Side-chain choices in an antibody Fv against an ArsR family transcriptional regulator

The site on this ArsR family transcriptional regulator mixed leucine and methionine side chains with charged groups and exposed backbone. A binder had to cover the nonpolar surfaces while supplying partners for the polar atoms that it took out of water. Every structure and binding outcome described here came from computation, not experiment.

Target: MSESVYKALADATRRRILKLLGERPMTAGEIAEKFSLAKSTLSGHFMVLKNADLIQEERRGATIVYSLNLSVVDETMAALMDLFKVGKSSSMEEPELS

Starting Fv: VH: QVQLQESGPGLVKPSETLSLTCTVSGFSVNDYLWHWVRQAPGKGLEWLGVILHGFVRQYNTPFTSRLTISVDTSKNQFSLKLSSVTAADTAVYYCARFSTAQKSHWGQGTLVTVSS VL: EIVLTQSPDFQSVTPKEKVTITCRASQSVGTALHWYQQKPDQSPKLLIKHGSTLESGIPSRFSGSGSGTDFTLTINSLEAEDAATYYCQQRYTTTVTFGQGTKLEIK

This is the structural model for those sequences.
Amino acid sequence: MSESVYKALADATRRRILKLLGERPMTAGEIAEKFSLAKSTLSGHFMVLKNADLIQEERRGATIVYSLNLSVVDETMAALMDLFKVGKSSSMEEPELS
Amino acid sequence: QVQLQESGPGLVKPSETLSLTCTVSGFSVNDYLWHWVRQAPGKGLEWLGVILHGFVRQYNTPFTSRLTISVDTSKNQFSLKLSSVTAADTAVYYCARFSTAQKSHWGQGTLVTVSS
Amino acid sequence: EIVLTQSPDFQSVTPKEKVTITCRASQSVGTALHWYQQKPDQSPKLLIKHGSTLESGIPSRFSGSGSGTDFTLTINSLEAEDAATYYCQQRYTTTVTFGQGTKLEIK
């Protein structure tokens, strides 16, 4: 798991953005409405999330939305379970750490 | 060894709800992204949706009004309900786990026929 | 959403020949493009991940290349057991898509 993923997850606003995107893709405006914040305030958060590859822009017709990168989410979950050895002994049959 | 096994009725009447369950062995159903994919006879693979319990629940756009994916933690299962079915929903339904860091897993698939 | 278009839809091939299947994405998916093989009455099987990485246990006659929008699956020296339908898949976003499939038959 990259250092940028840890940085991206350390902020409560960014975790809430990820939570919202778990339900569906959203435009920057839709996300801003959920927070009652201006898009300019959220732009820094979007940049940190994009740099970590946790979100991607997706074209839906003429509209651009932010979506979760499910590959990075899955990879992040696997890495955290390896780090704490959770899936190794109790809840998960998986390959050993690489 | 991880195993995924689909179960449910093989025949569903038009306008009713198609309901399937995937039983997960070897992993906790709460810990990973779980997918449903279907394949109409002689046709290609069509992704339906994904669930990660407590975080992600997303459906392919054509199905957003009819599809529900849910988790039953006590039975280590995740489930699909597709309402208002027609003959176009006749397909083999697969549950799956896609992974780039670990192996991907697919159930064996179960044929569901929508017919009077 | 991200549409994946494969070519060809169908090909009848002679054993030992080289086979090339392409997948074009409607927008860049980086390297988040994966290839599956499906034999009749079986579940799909992962062959290539991340555009070019061979999955463990897959014969080396299979290879993948490409990034962005244009991807290729190659089978060097086709074998009889390679008769199957092949799909590309993208997981770049929360919307997973498959190509329409390429069916290979042995002459």
């Amino acid at each position: 798991m990259s250092e940028s993923v840890y940085k991206a997850l350390a902020d409560a606003t960014r975790r809430r953005i990820l939570k919202l995107l778990g339900e569906r893709p959203m435009t920057a405006g839709e996300i801003a409405e959920k927070f009652s914040l201006a898009k300019s305030t959220l732009s820094g958060h979007f940049m940190v999330l994009k740099n970590a590859d946790l979100i991607q822009e997706e074209r839906r017709g003429a509209t651009i939305v932010y979506s979760l990168n499910l590959s990075v989410v899955d990879e992040t979950m696997a890495a955290l379970m390896d780090l704490f050895k959770v899936g190794k002994s109790s809840s998960m049959e998986e390959p050993e750490l690489s | 060894q991880v195993q995924l096994q689909e179960s449910g009725p093989g025949l569903v009447k038009p306008s009713e709800t198609l309901s399937l369950t995937c039983t997960v062995s070897g992993f906790s159903v709460n810990d990973y992204l779980w997918h449903w994919v279907r394949q109409a006879p002689g046709k290609g693979l069509e992704w339906l949706g994904v669930i990660l319990h407590g975080f992600v629940r997303q459906y392919n756009t054509p199905f957003t009004s009819r599809l529900t994916i849910s988790v039953d933690t006590s039975k280590n299962q995740f489930s699909l309900k597709l309402s208002s079915v027609t003959a176009a929903d006749t397909a083999v339904y697969y549950c799956a786990r896609f992974s780039t860091a670990q192996k991907s897993h697919w159930g064996q698939g179960t044929l569901v026929t929508v017919s009077s | 959403e991200i549409v994946l278009t494969q070519s060809p839809d169908f090909q009848s091939v002679t054993p030992k020949e080289k086979v090339t299947i392409t997948c074009r994405a409607s927008q860049s998916v980086g390297t988040a493009l994966h290839w599956y093989q499906q034999k009749p009455d079986q579940s799909p099987k992962l062959l290539i991940k991340h555009g070019s990485t061979l999955e463990s246990g897959i014969p080396s006659r299979f290879s993948g290349s490409g990034s962005g929008t244009d991807f290729t699956l190659t089978i060097n020296s086709l074998e009889a057991e390679d008769a199957a339908t092949y799909y590309c898949q993208q997981r770049y976003t929360t919307t997973v898509t498959f190509g329409q499939g390429t069916k290979l038959e042995i002459k």

Numbering is sequential along each chain and follows no antibody scheme. Antibody residues are marked heavy-chain or light-chain, and unmarked residues are the target's. Each mutant was built on and compared with the incumbent, the best design up to that point.

1. Heavy-chain Q58T, in CDR-H2, was computed to be neutral. The glutamine had hydrogen-bonded to the backbone of Leu21 and Gly22 and rested against Gly22 and Glu23, whereas the shorter threonine only grazed Gly22. Those bonds apparently added little, perhaps because water could replace them. The starting design remained the incumbent.

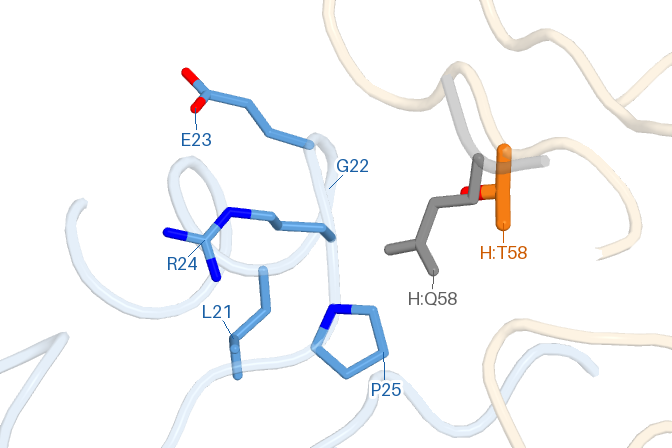
Heavy-chain Q58T, with the old side chain gray, the new one orange and target residues Leu21 to Pro25 blue. Dashes in these pictures mark polar contacts in a single prediction; the text counts only contacts that most of the models share.

2. Heavy-chain Q102I, in CDR-H3, left predicted binding about the same and was not kept. A marginal contact with Ala78 disappeared, and the isoleucine found no steady partner. Elsewhere, heavy-chain Tyr32 met Met81 and light-chain His50 hydrogen-bonded to Glu75, without net benefit.

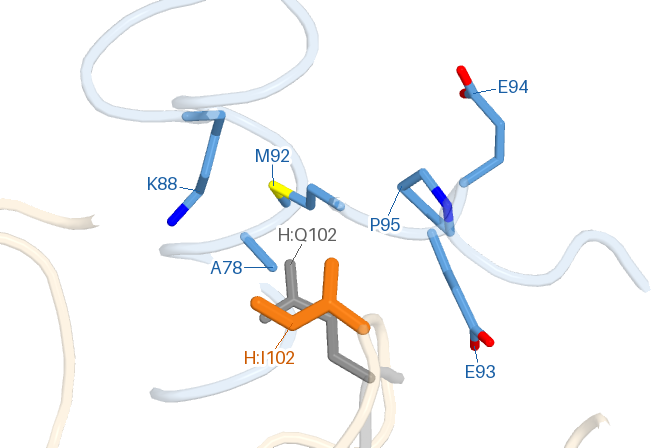
Heavy-chain Q102I with target Ala78, Lys88 and Met92 to Pro95.

3. The CDR-H1 pair of heavy-chain F27I and L33N was predicted to impair binding severely and was discarded. The phenylalanine had made no lasting target contact, while the leucine had lain against Leu70 and Asp74. The mutant could not be placed reliably on the target. Loss of nonpolar packing at Leu70 was a plausible cause, but neither mutation was tested alone.

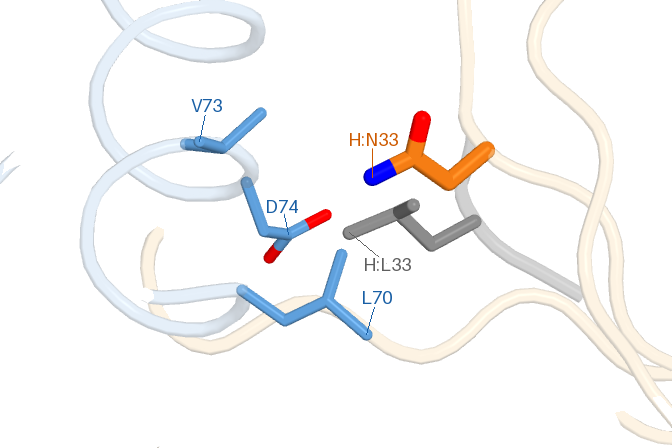
Heavy-chain L33N with target Leu70, Val73 and Asp74.

4. Heavy-chain F55I, in CDR-H2, was computed to be unfavorable and was rejected. The aromatic ring had covered Leu18, Lys19, Gly22 and Leu68, but isoleucine merely brushed Lys19, Gly22 and Glu23. New contacts elsewhere, including heavy-chain Val56 against Gly22, did not compensate. The patch seemed to need the reach and breadth of a ring as well as hydrophobicity.

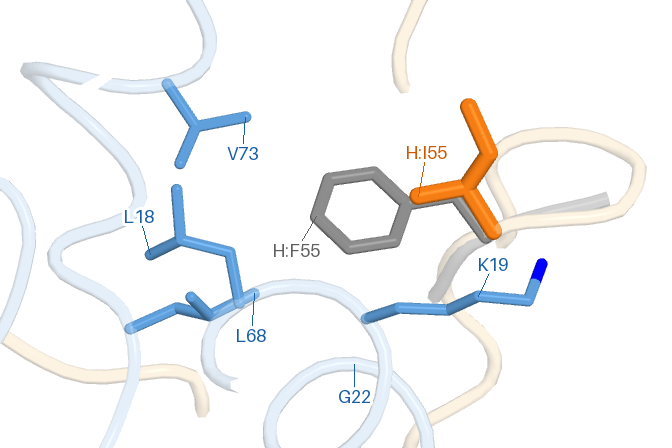
Heavy-chain F55I with target Leu18, Lys19, Gly22, Leu68 and Val73.

5. With heavy-chain Q58S, predicted binding hardly moved, and the incumbent stood. Serine gave up the glutamine's hydrogen bonds to Leu21 and Gly22 and held no steady contact, while light-chain His50 bonded to Glu75. Like threonine, it suggested that the long amide was dispensable.

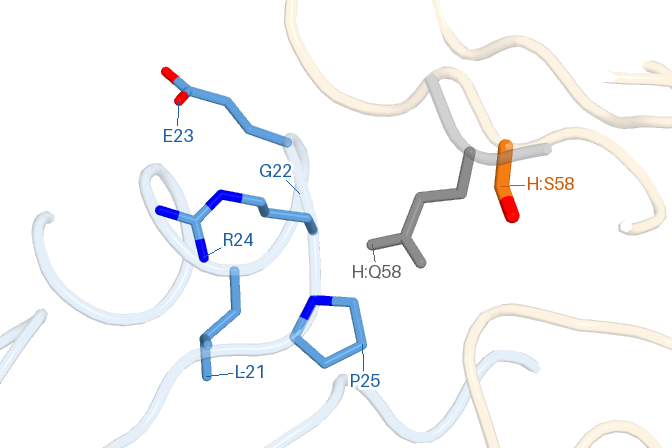
Heavy-chain Q58S with target residues Leu21 to Pro25.

6. Heavy-chain F27Y was computed to be neutral and was set aside. Neither ring engaged the target consistently, so the added hydroxyl had no evident role. The bond from light-chain His50 to Glu75 appeared again, still without a clear gain.

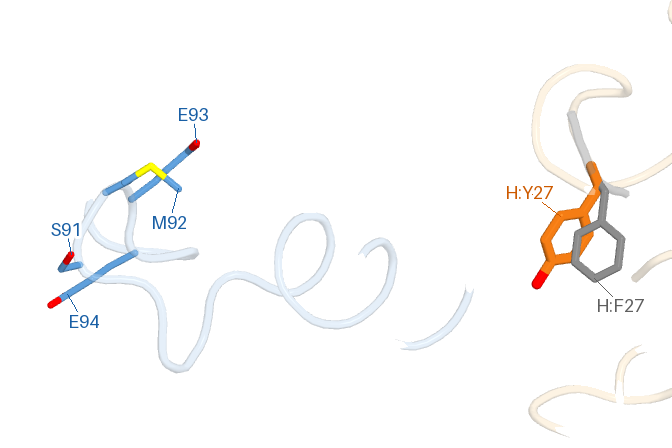
Heavy-chain F27Y with target residues Ser91 to Glu94.

7. Heavy-chain F98Y, in CDR-H3, made no appreciable difference to predicted binding and was not retained. Both aromatic side chains only skimmed Asp74. A backbone hydrogen bond formed between light-chain Arg91 and Leu70 but was apparently not enough to matter.

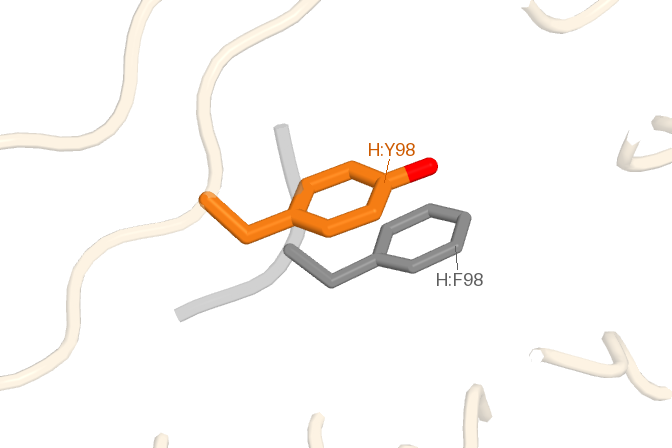
Heavy-chain F98Y, with no target residue near enough to be drawn.

8. Light-chain R91D, in CDR-L3, was predicted to improve binding, and this mutant became the incumbent. The arginine had hydrogen-bonded through its backbone to Ser71. Aspartate paired its backbone with those of Leu70 and Ser71 and packed against Ser71, while light-chain His50 bonded to Glu75. Since the aspartate made no salt bridge to the target, the shorter side chain may simply have let the loop sit closer.

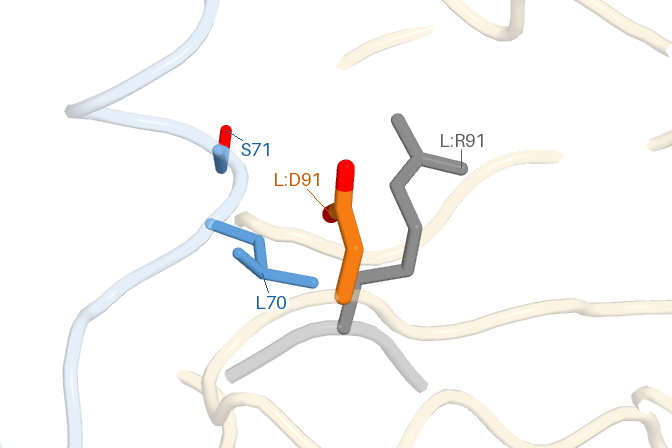
Light-chain R91D with target Leu70 and Ser71.

9. At the next position, light-chain Y92D was computed to be unfavorable and was dropped. Tyrosine had both packed against Gln56 and hydrogen-bonded to it. Aspartate still touched Gln56 but bonded to Asn69 instead, and the backbone of light-chain Glu1 bonded to Glu58. The new bonds seemed a poor exchange for the ring and its bond to Gln56, possibly because a carboxylate is costly to remove from water.

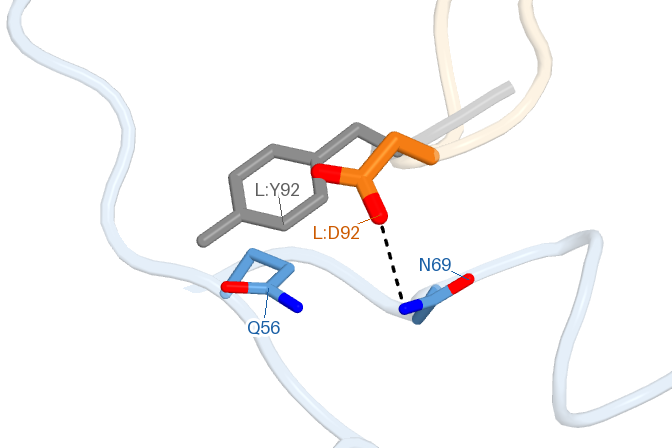
Light-chain Y92D with target Gln56 and Asn69.

10. Light-chain T94S, also in CDR-L3, was computed to be favorable and was carried forward. Threonine had paired with the Leu68 backbone and lain against Leu68 and Leu70. Serine kept the pairing and the Leu70 contact and added backbone and side-chain hydrogen bonds to Ser67, while light-chain Glu1 bonded to Glu58. Removing the methyl group may have eased the fit against the target strand.

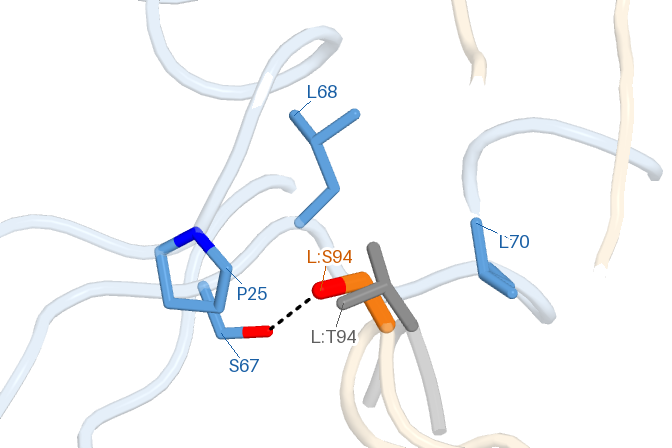
Light-chain T94S with target Pro25, Ser67, Leu68 and Leu70.

11. Together, light-chain D91N and T93N were predicted to impair binding, so neither was kept. Light-chain Asn91 held Ser71 but lost the backbone bond to Leu70. Light-chain Asn93 gave up the threonine's hydrogen bond and packing with Glu58 for glancing contacts along Ser67 to Leu70. Heavy-chain Leu33 also left Leu70, and light-chain Glu1 and Gln27 lost bonds to Glu58 and Glu57, respectively. The loop's seating was probably disturbed, although the effects of the two mutations could not be separated.

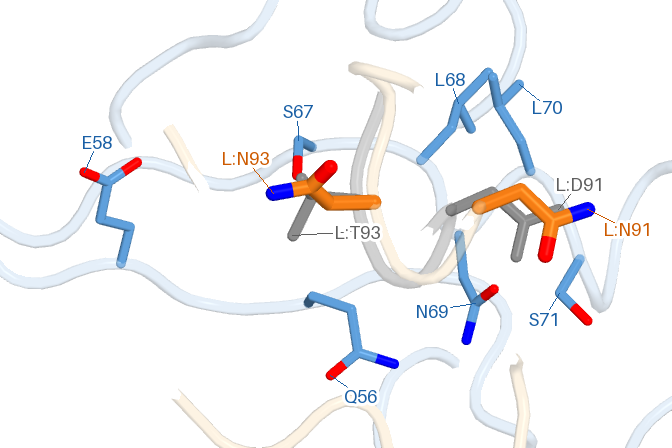
Light-chain D91N and T93N with target Gln56, Glu58 and Ser67 to Ser71.

12. Predicted binding was essentially unchanged by heavy-chain T100H in CDR-H3, and the incumbent stayed. Threonine had scarcely reached Asp74, whereas histidine bonded to it through the backbone. Heavy-chain Ser99 and Ala101 also gained bonds to that carboxylate, which may only have repaid the cost of displacing its water.

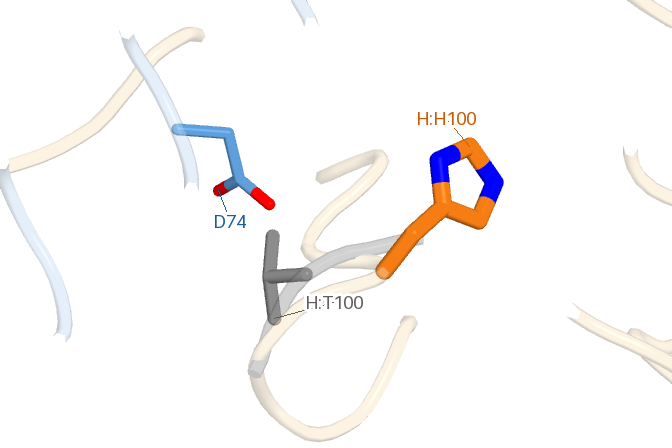
Heavy-chain T100H with target Asp74.

13. Heavy-chain F55W was computed to be neutral and was not adopted. Tryptophan preserved the packing against Leu18, Lys19 and Leu68, exchanged Gly22 for Val73 and hydrogen-bonded to the Leu18 backbone. Set beside the isoleucine result, this suggested that the patch favored an aromatic face but gave no extra reward for a larger one.

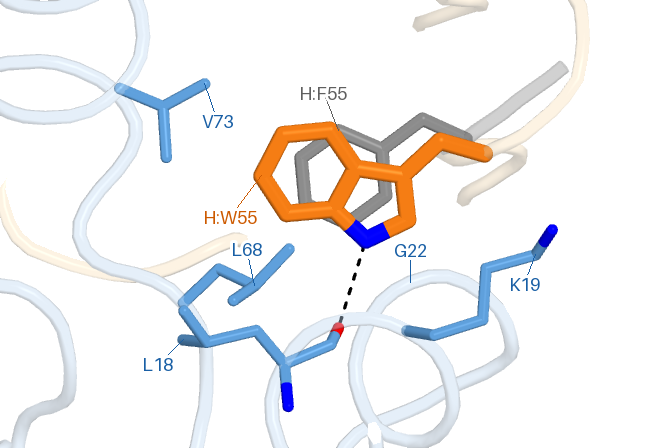
Heavy-chain F55W with target Leu18, Lys19, Gly22, Leu68 and Val73.

14. The combination of heavy-chain Y32S in CDR-H1 and F98L in CDR-H3 was predicted to improve binding and became the incumbent. The tyrosine had rested on Met81; serine only brushed Met77, and heavy-chain Phe27 now lay against Met81. Neither side chain at heavy-chain position 98 held a steady target contact, yet heavy-chain Ser99 and Ala101 gained hydrogen bonds to Asp74. Smaller residues may have let both loops resettle. Similar bonds had brought no gain in mutant 12, however, so the contacts explained the result only partly, and neither mutation could be credited alone.

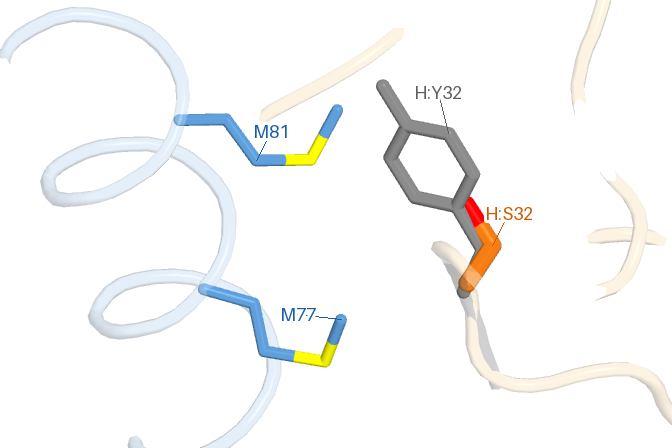
Heavy-chain Y32S with target Met77 and Met81.

15. Heavy-chain V56Y with Q58K, both in CDR-H2, was computed to be strongly unfavorable and was rejected. Tyrosine pressed against Gly22, Leu68 and Leu70, which valine had only grazed. Lysine lost the glutamine's bonds to Leu21 and Gly22 and brought a positive charge near Arg60. Hydrogen bonds from heavy-chain Gly54 to Lys19 and light-chain Asp91 to Leu70 vanished, although light-chain Thr93 paired with Leu70. Because losing the glutamine had been tolerated earlier, charge repulsion, crowding by the ring, or both were likelier causes.

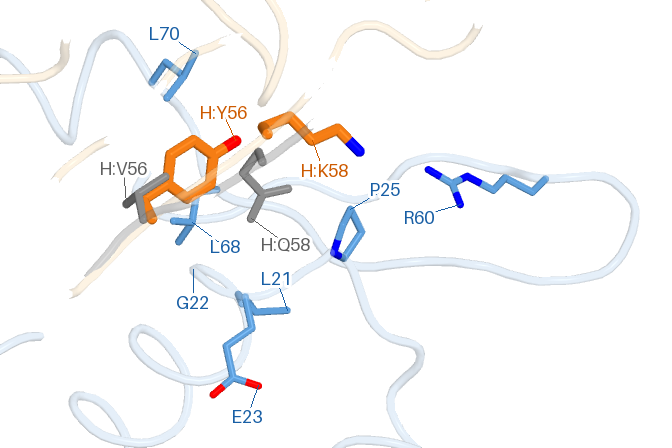
Heavy-chain V56Y and Q58K with target residues including Gly22, Arg60, Leu68 and Leu70.

16. Heavy-chain S104N, in CDR-H3, was computed to be neutral and was not kept. Neither small polar side chain made a lasting contact with the target, consistent with a position outside the interface.

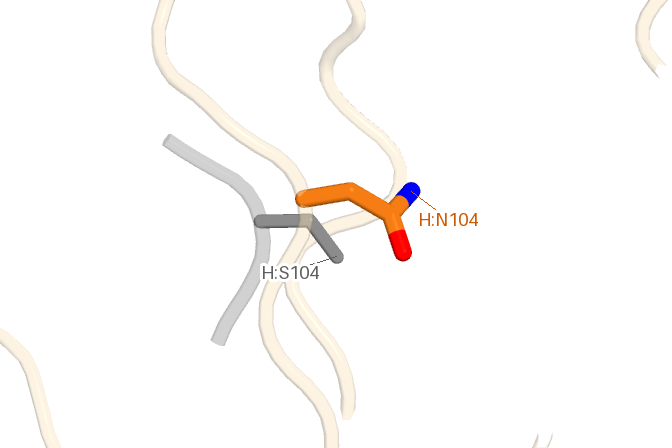
Heavy-chain S104N, with no target residue near enough to be drawn.

The best design overall was mutant 14, which carried light-chain R91D and T94S with heavy-chain Y32S and F98L. It was predicted to bind far better than the starting Fv, and its interface was modelled with confidence.

Final Fv: VH: QVQLQESGPGLVKPSETLSLTCTVSGFSVNDSLWHWVRQAPGKGLEWLGVILHGFVRQYNTPFTSRLTISVDTSKNQFSLKLSSVTAADTAVYYCARLSTAQKSHWGQGTLVTVSS VL: EIVLTQSPDFQSVTPKEKVTITCRASQSVGTALHWYQQKPDQSPKLLIKHGSTLESGIPSRFSGSGSGTDFTLTINSLEAEDAATYYCQQDYTSTVTFGQGTKLEIK

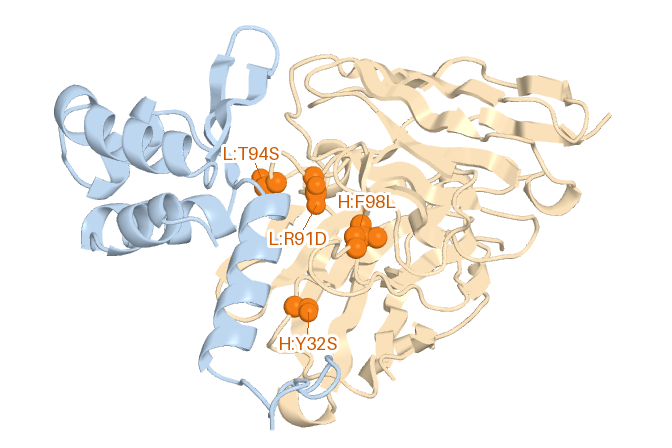
The final complex, with the target pale blue, the Fv pale orange and the side chains that differ from the start as orange spheres.

Against this target, the predictions favored a CDR-L3 whose backbone paired with Leu68, Leu70 and Ser71. The preferred light-chain side chains were a short aspartate at 91, tyrosine at 92 against Gln56, threonine at 93 against Glu58 and serine at 94. On the heavy chain, they favored an aromatic ring at 55 over Leu18, Lys19 and Leu68, probably leucine at 33 against Leu70, and the smaller pair of serine at 32 and leucine at 98, with CDR-H3 bonding to Asp74. Heavy-chain position 58 accepted each uncharged polar residue tried. The predictions argued against isoleucine at heavy-chain 55 and aspartate at light-chain 92 and, as pairs, against heavy-chain F27I with L33N, asparagines at light-chain 91 and 93, and a bulky ring at heavy-chain 56 combined with a positive charge near Arg60.